# Side-chain replacements in a minibinder for ribosomal protein eS17

A binder for this site had to cover exposed hydrophobic side chains while accommodating the charged groups and loop backbone beside them. The target was small ribosomal subunit protein eS17 from the TACK group of archaea, and the binder was a helical protein of 92 residues.

Target sequence: MGRVKPRYVKSIAAKLLEAYPDKFTDSFDENKKIVAELADVGSKRVRNRIAGYITRLVKASKAKEKQEESTIATP

Starting binder: SDDDDIIELVNVMLNLLRNAAALAATNPKRAKVRASLLREAGKYAPPKIRRIVERFVKAVEEGKPPKEIKEIARDVYREIIKVAEDELKKKQ

Structure prediction before any mutation:
Amino acid sequence: MGRVKPRYVKSIAAKLLEAYPDKFTDSFDENKKIVAELADVGSKRVRNRIAGYITRLVKASKAKEKQEESTIATP
Amino acid sequence: SDDDDIIELVNVMLNLLRNAAALAATNPKRAKVRASLLREAGKYAPPKIRRIVERFVKAVEEGKPPKEIKEIARDVYREIIKVAEDELKKKQ
Repeated sequence: MGRVKPRYVKSIAAKLLEAYPDKFTDSFDENKKIVAELADVGSKRVRNRIAGYITRLVKASKAKEKQEESTIATP
Repeated sequence: SDDDDIIELVNVMLNLLRNAAALAATNPKRAKVRASLLREAGKYAPPKIRRIVERFVKAVEEGKPPKEIKEIARDVYREIIKVAEDELKKKQ
């Protein structure tokens, strides 16, 4: 079995992104600061893990959005 | 270790609790988000701790007065600490 991230980290990350979909970016360094501001969890390790997962979600969302934008732009 | 993961989770929950209570007067929308994160983290905590934090979370979501929210937070904080201490005693 590969490395398993604590499940509560993923759950918190998803809920933060849901609550503040327009505040997060595809930059890990920016997202670390944003997580600290919005959900100070008292641990740099946990904060960094949350920010990392959020960054991956944002990048995936932007990739899908770009694909849809390209499709829409041909009317 | 498993013990380190549980201690880390409890510390995250205590921090979210304190932050939500501090925000209740000045930024209720952010306090509610913090409370929802606390509820989410609680899903991975022992059932007794999960039930204890739900009292605080509901008070924030219902928009109770900030003074009442701070009083509940203080009580919940103490109850979580007591449960954690009781768990450590059983392991010894």

Every replacement was made in the binder, and each variant was compared with the current lead, initially the starting design. All structures and binding effects were computed rather than measured, and may be mistaken.

## Asparagine 15 to histidine

Asn15, in the binder's first helix, rested against Val41 in a target loop. Histidine left predicted binding essentially unchanged. Its ring also reached target Gly42, but binder Arg34 lost a hydrogen bond to the backbone of target Glu37.

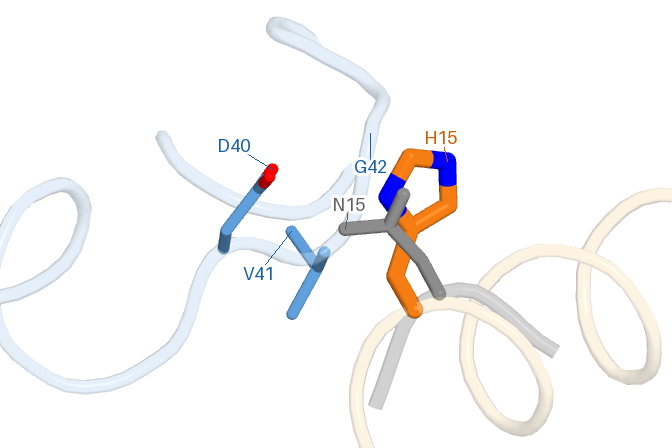
Asparagine 15 to histidine near Asp40, Val41 and Gly42, with the old side chain gray, the new one orange and target residues blue. Only one of the repeated predictions is pictured each time, with dashes for its possible hydrogen bonds; some don't hold up in repeat predictions, and the text doesn't count them.

## Glutamate 40 to arginine

Glu40, in the second helix, hydrogen-bonded to target Ser11 and lay against target Lys15. Arginine brought a large predicted loss. The variant could not be placed reliably, plausibly because a positive charge now faced the lysine.

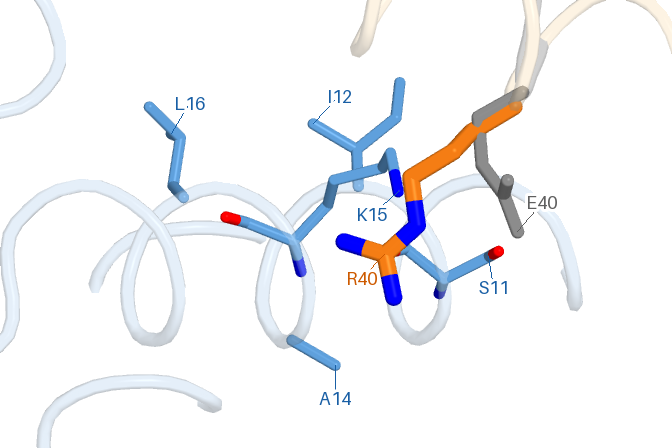
Glutamate 40 to arginine, overlaid on the earlier pose near target Ser11 and Lys15.

## Glutamate 8 to phenylalanine and glutamate 40 to arginine

This variant paired Arg40 with a replacement of first-helix Glu8, which formed a salt bridge with target Arg45, hydrogen-bonded to target Tyr8 and touched target Val46. The predicted loss was again large. No dependable binding arrangement emerged, and since Arg40 alone had done the same, the effect of Phe8 remained unknown.

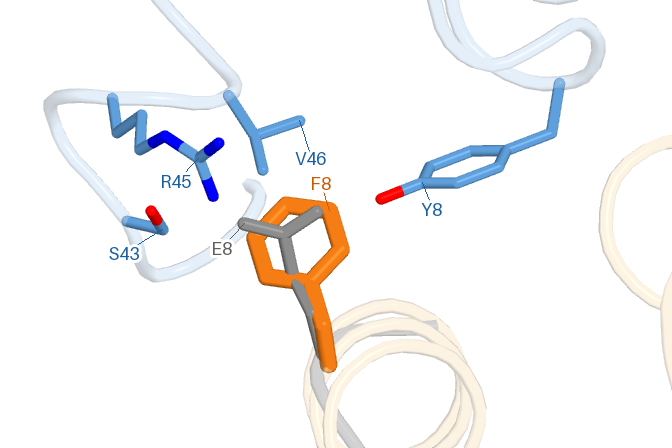
Glutamate 8 to phenylalanine, overlaid on the earlier pose near target Tyr8, Arg45 and Val46.

## Glutamate 8 to phenylalanine and asparagine 19 to lysine

Here Glu8, the partner of target Arg45, was replaced along with first-helix Asn19, which hydrogen-bonded to the backbone of target Asp40. A large predicted loss followed. Lys19 formed a salt bridge with Asp40, while Phe8 merely leaned on Arg45. Removing the glutamate's polar interactions may have outweighed the new pairing.

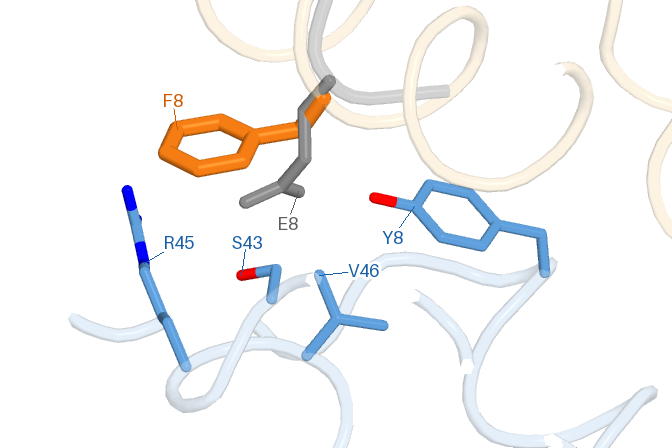
Glutamate 8 to phenylalanine near target Tyr8, Arg45 and Val46.

## Leucine 9 to phenylalanine

Leu9, in the first helix, packed against target Tyr8. Phenylalanine produced a clear predicted gain, and this variant became the current lead. Phe9 kept the contact and binder Val12 now met Tyr8 too, although binder Glu8 lost its hydrogen bond there. An aromatic ring probably enclosed the tyrosine better.

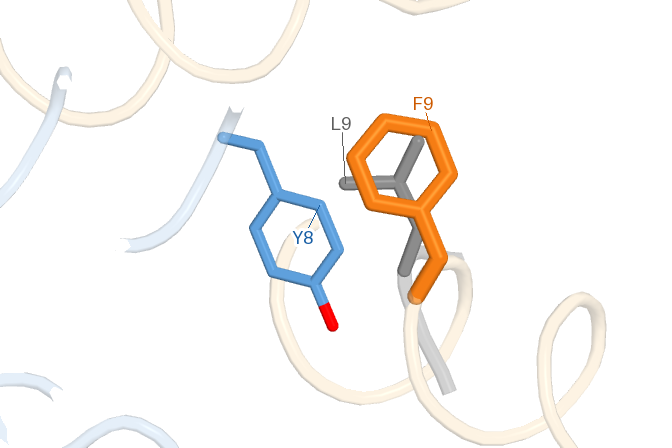
Leucine 9 to phenylalanine beside target Tyr8.

## Valine 12 to alanine

Val12, in the first helix, sat among target Tyr8, Val41 and Val46. Shortening it to alanine caused a predicted loss. Ala12 reached only Val41, presumably leaving this hydrophobic patch underfilled.

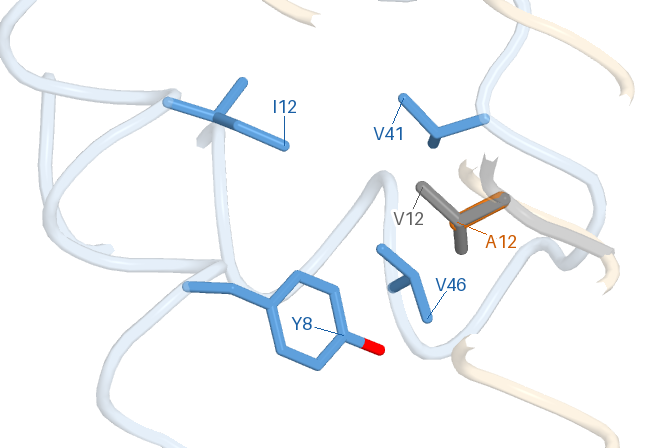
Valine 12 to alanine among target Tyr8, Val41 and Val46.

## Leucine 37 to tryptophan and tyrosine 44 to aspartate

In the second helix, Leu37 contacted target Lys15 and Leu16, while Tyr44 covered target Arg7, Tyr8 and Ser11. Together the replacements gave a large predicted loss. The complex could not be modelled with confidence; crowding by tryptophan, removal of the tyrosine ring, or both could have been responsible.

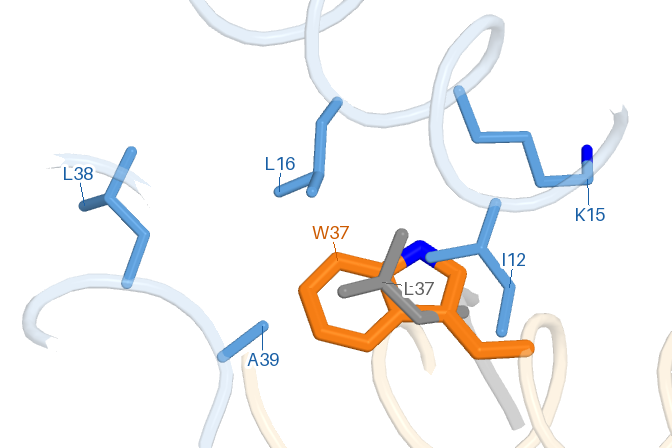
Leucine 37 to tryptophan near target Ile12, Lys15 and Leu16.

## Valine 12 to threonine and asparagine 15 to histidine

Val12 occupied the hydrophobic patch, and Asn15 bordered target Val41 and Gly42. Predicted binding held steady. Thr12 retained only target Tyr8, while His15 hydrogen-bonded to target Asp40, possibly compensating for the reduced packing.

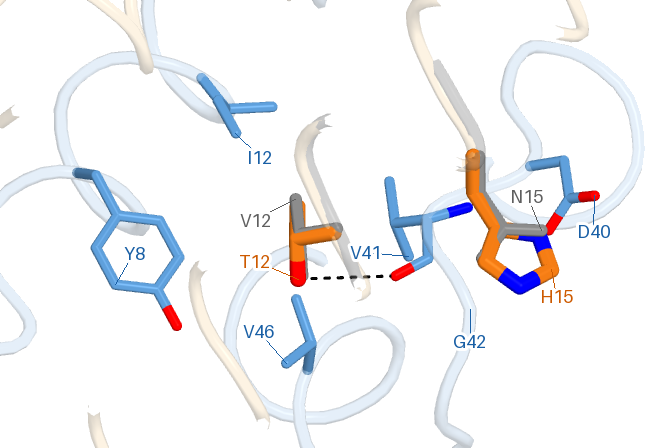
Valine 12 to threonine and asparagine 15 to histidine near target Tyr8, Asp40, Val41 and Gly42.

## Valine 12 to serine

Serine was substituted for Val12 between target Tyr8, Val41 and Val46. The result was a predicted loss. Ser12 scarcely reached any of them, suggesting, as alanine had, that the position needed more bulk.

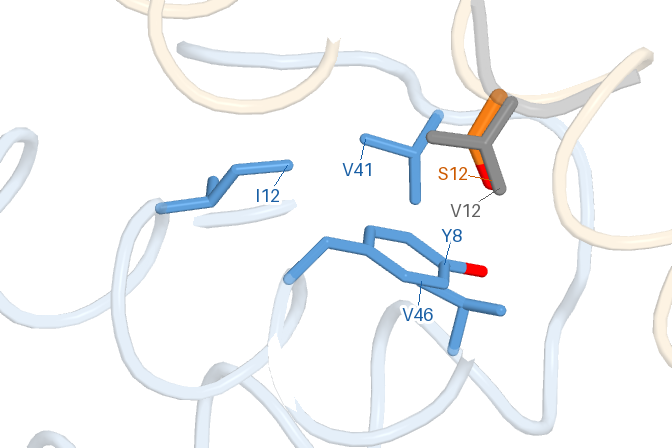
Valine 12 to serine among target Tyr8, Val41 and Val46.

## Asparagine 15 to methionine

Asn15, alongside target Val41 and Gly42, gave way to methionine. There was neither a predicted gain nor a loss. Met15 extended to target Asp40, but extra contact along this loop apparently added little.

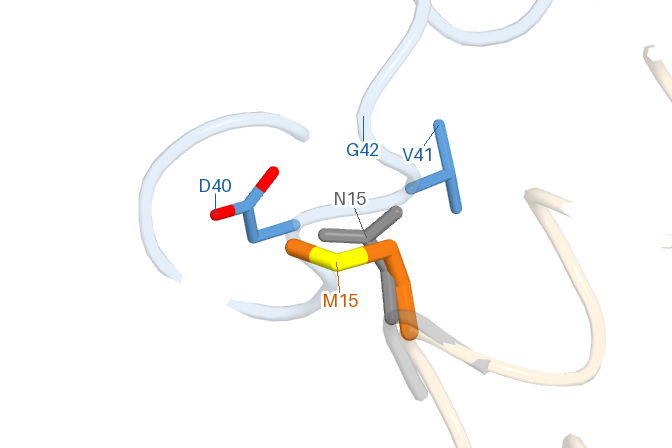
Asparagine 15 to methionine along target Asp40, Val41 and Gly42.

## Asparagine 11 to tyrosine and valine 12 to methionine

First-helix Asn11 only grazed target Val41, whereas Val12 was well seated against it and target Tyr8 and Val46. The prediction hardly moved. Tyr11 reached target Gly42 and Ser43, and Met12 kept Tyr8 and Val41. Binder Asp5 paired with target Arg45, but hydrogen bonds to the target backbone disappeared, so the changes may have cancelled.

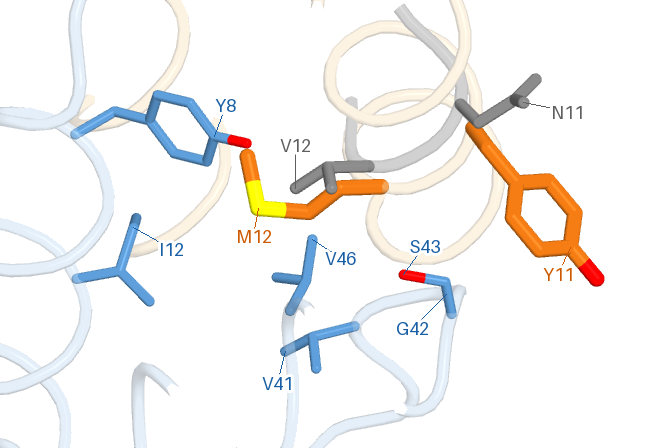
Asparagine 11 to tyrosine and valine 12 to methionine near target Tyr8, Val41, Gly42 and Ser43.

## Phenylalanine 9 to glutamine and asparagine 19 to lysine

Phe9 lay against target Tyr8, and Asn19 bonded to the backbone of target Asp40. This variant was predicted to bind about as well as the current lead. Gln9 still touched Tyr8, though binder Val12 no longer did. A salt bridge from Lys19 to Asp40 may have offset the missing ring.

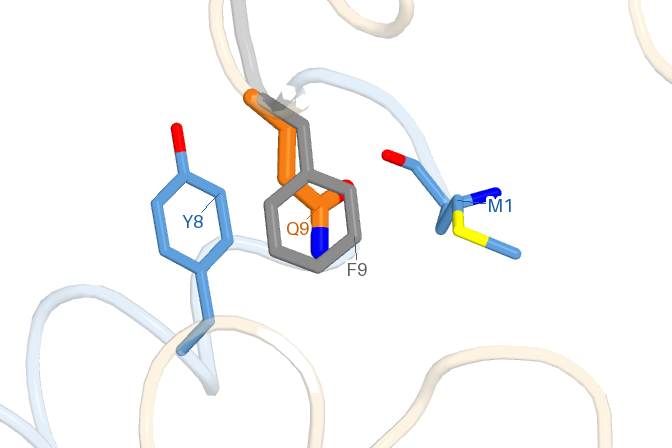
Phenylalanine 9 to glutamine near target Met1 and Tyr8.

## Arginine 34 to tryptophan

Arg34, in the second helix, hydrogen-bonded to the backbone of target Glu37 and Leu38 and packed on target Leu38 and Ala39. Tryptophan led to a predicted loss. It kept the Leu38 bond and reached target Asp40, but the Glu37 bond vanished, as did binder Asn19's bond to Asp40. The bulky indole may have disturbed this polar network.

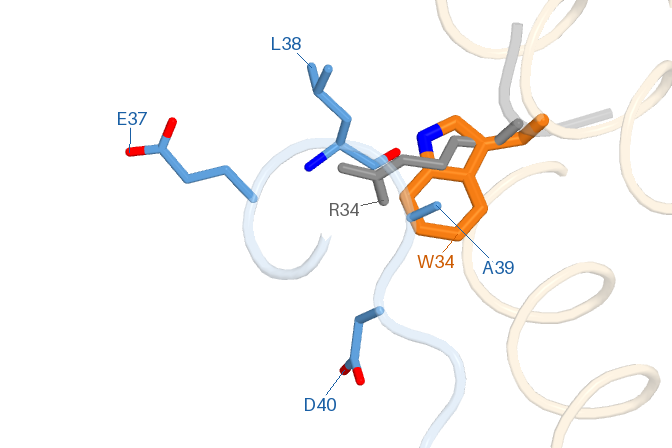
Arginine 34 to tryptophan beside target Glu37, Leu38, Ala39 and Asp40.

## Phenylalanine 9 to tyrosine and asparagine 19 to methionine

The ring facing target Tyr8 acquired a hydroxyl, and the amide bonded to target Asp40 became a thioether. The pair incurred a large predicted loss. Tyr9 kept Tyr8 and reached target Val4, while Met19 made little contact. The missing backbone hydrogen bond was a plausible cause, but neither replacement was tested alone.

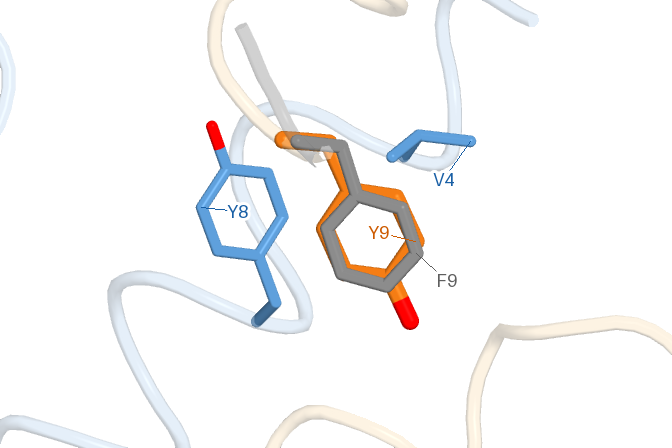
Phenylalanine 9 to tyrosine near target Val4 and Tyr8.

## Glutamate 8 to methionine

In the current lead, Glu8 paired with target Arg45 and touched target Val46. Methionine registered a predicted loss. It packed against both residues but could not form the salt bridge, which pointed to the charge as important.

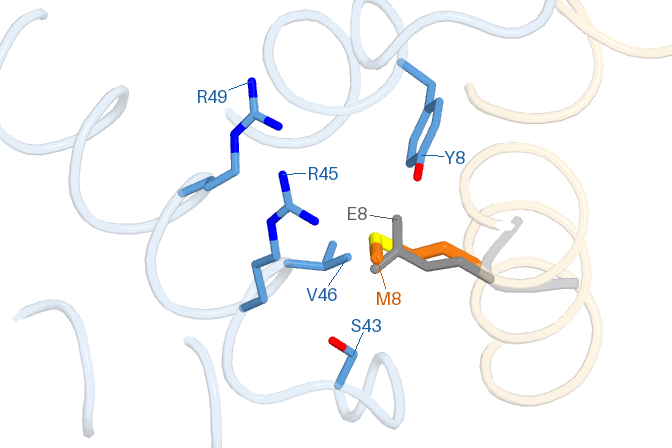
Glutamate 8 to methionine near target Arg45 and Val46.

## Phenylalanine 9 to tyrosine and leucine 37 to isoleucine

Phe9 met target Tyr8, while Leu37 spanned target Lys15 and Leu16. This combination gave a predicted loss. Tyr9 retained its partner, and Ile37 kept Leu16 but exchanged Lys15 for target Ile12. Either the altered branching or the added hydroxyl might have fitted poorly.

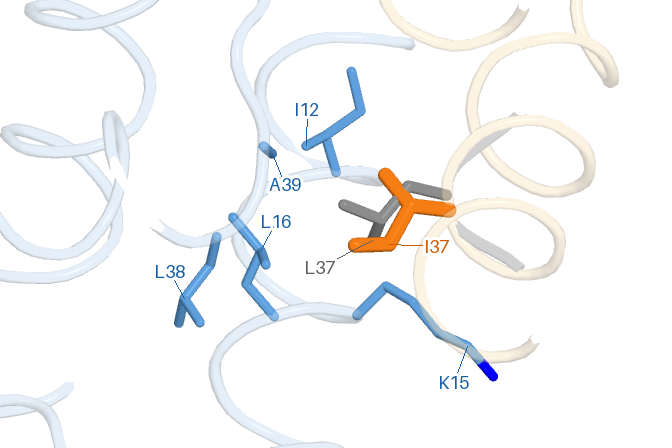
Leucine 37 to isoleucine near target Ile12, Lys15 and Leu16.

## Arginine 34 to tyrosine and lysine 70 to leucine

Arg34 bonded to the backbone of target Glu37 and Leu38, whereas fourth-helix Lys70 had no persistent target contact. The variant showed a large predicted gain and became the current lead, retaining Phe9.

Tyr34 packed on target Ala39 and hydrogen-bonded to the backbone of target Asp40. Elsewhere, binder Ser36 met target Lys15, binder Glu40 formed a salt bridge with that lysine, and binder Tyr44 took over Glu40's hydrogen bond to target Ser11. Tyrosine may have seated the second helix better. Leu70 stayed off the interface, but an indirect contribution could not be excluded.

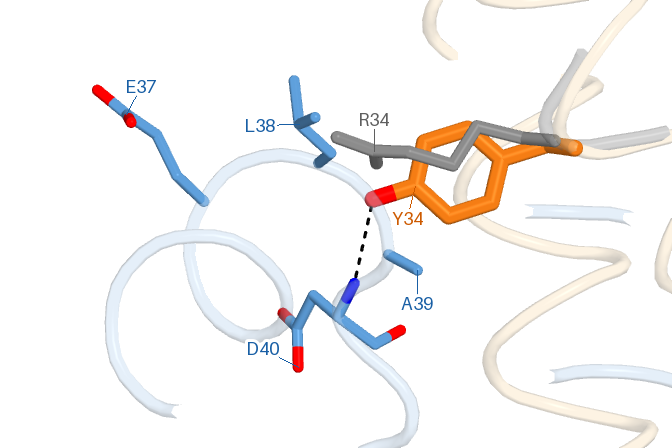
Arginine 34 to tyrosine beside target Glu37, Leu38, Ala39 and Asp40.

## Valine 12 to threonine and serine 36 to threonine

Val12 still filled the hydrophobic patch, and second-helix Ser36 touched target Lys15. The threonines made no appreciable difference to predicted binding. Thr12 held target Tyr8 and Val41, while Thr36 hardly met Lys15. Binder Glu40 lost its salt bridge and binder Glu8 gained one with target Arg49, perhaps an even exchange.

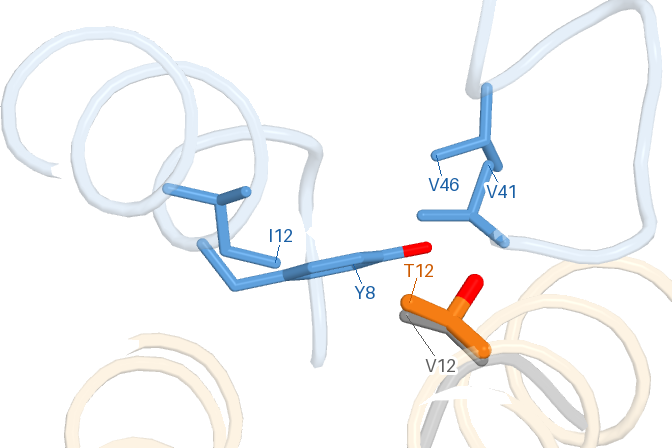
Valine 12 to threonine among target Tyr8, Val41 and Val46.

## What the predictions favored

The best design carried leucine 9 to phenylalanine, arginine 34 to tyrosine and lysine 70 to leucine. It showed a large predicted gain over the start, with a confidently modelled interface.

Final binder: SDDDDIIEFVNVMLNLLRNAAALAATNPKRAKVYASLLREAGKYAPPKIRRIVERFVKAVEEGKPPKEILEIARDVYREIIKVAEDELKKKQ

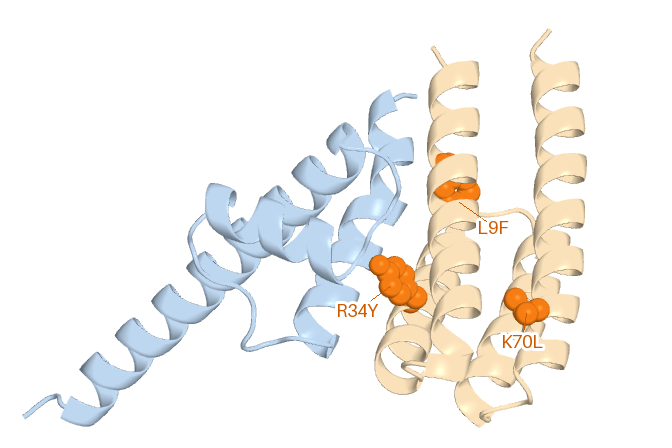
The final complex, with the target pale blue, the binder pale orange and side chains differing from the start as orange spheres.

On the binder's first helix, the predictions favored Phe9 against target Tyr8 and a side chain of at least valine's approximate size at position 12; threonine and methionine were tolerated there in paired replacements. Glu8 supplied negative charge for target Arg45. Position 19 appeared to suit a hydrogen-bond donor or positive charge facing target Asp40, while position 15 was permissive.

On the second helix, they favored Tyr34 against the target loop, tested only with Leu70, and Glu40 beside target Lys15. Leu37 and Tyr44 provided packing, though neither was replaced alone.

The predictions argued against arginine at binder position 40, hydrophobic residues at 8, alanine or serine at 12, and tryptophan at 34. Tyrosine at 9 also warranted caution, since both variants containing it showed predicted losses.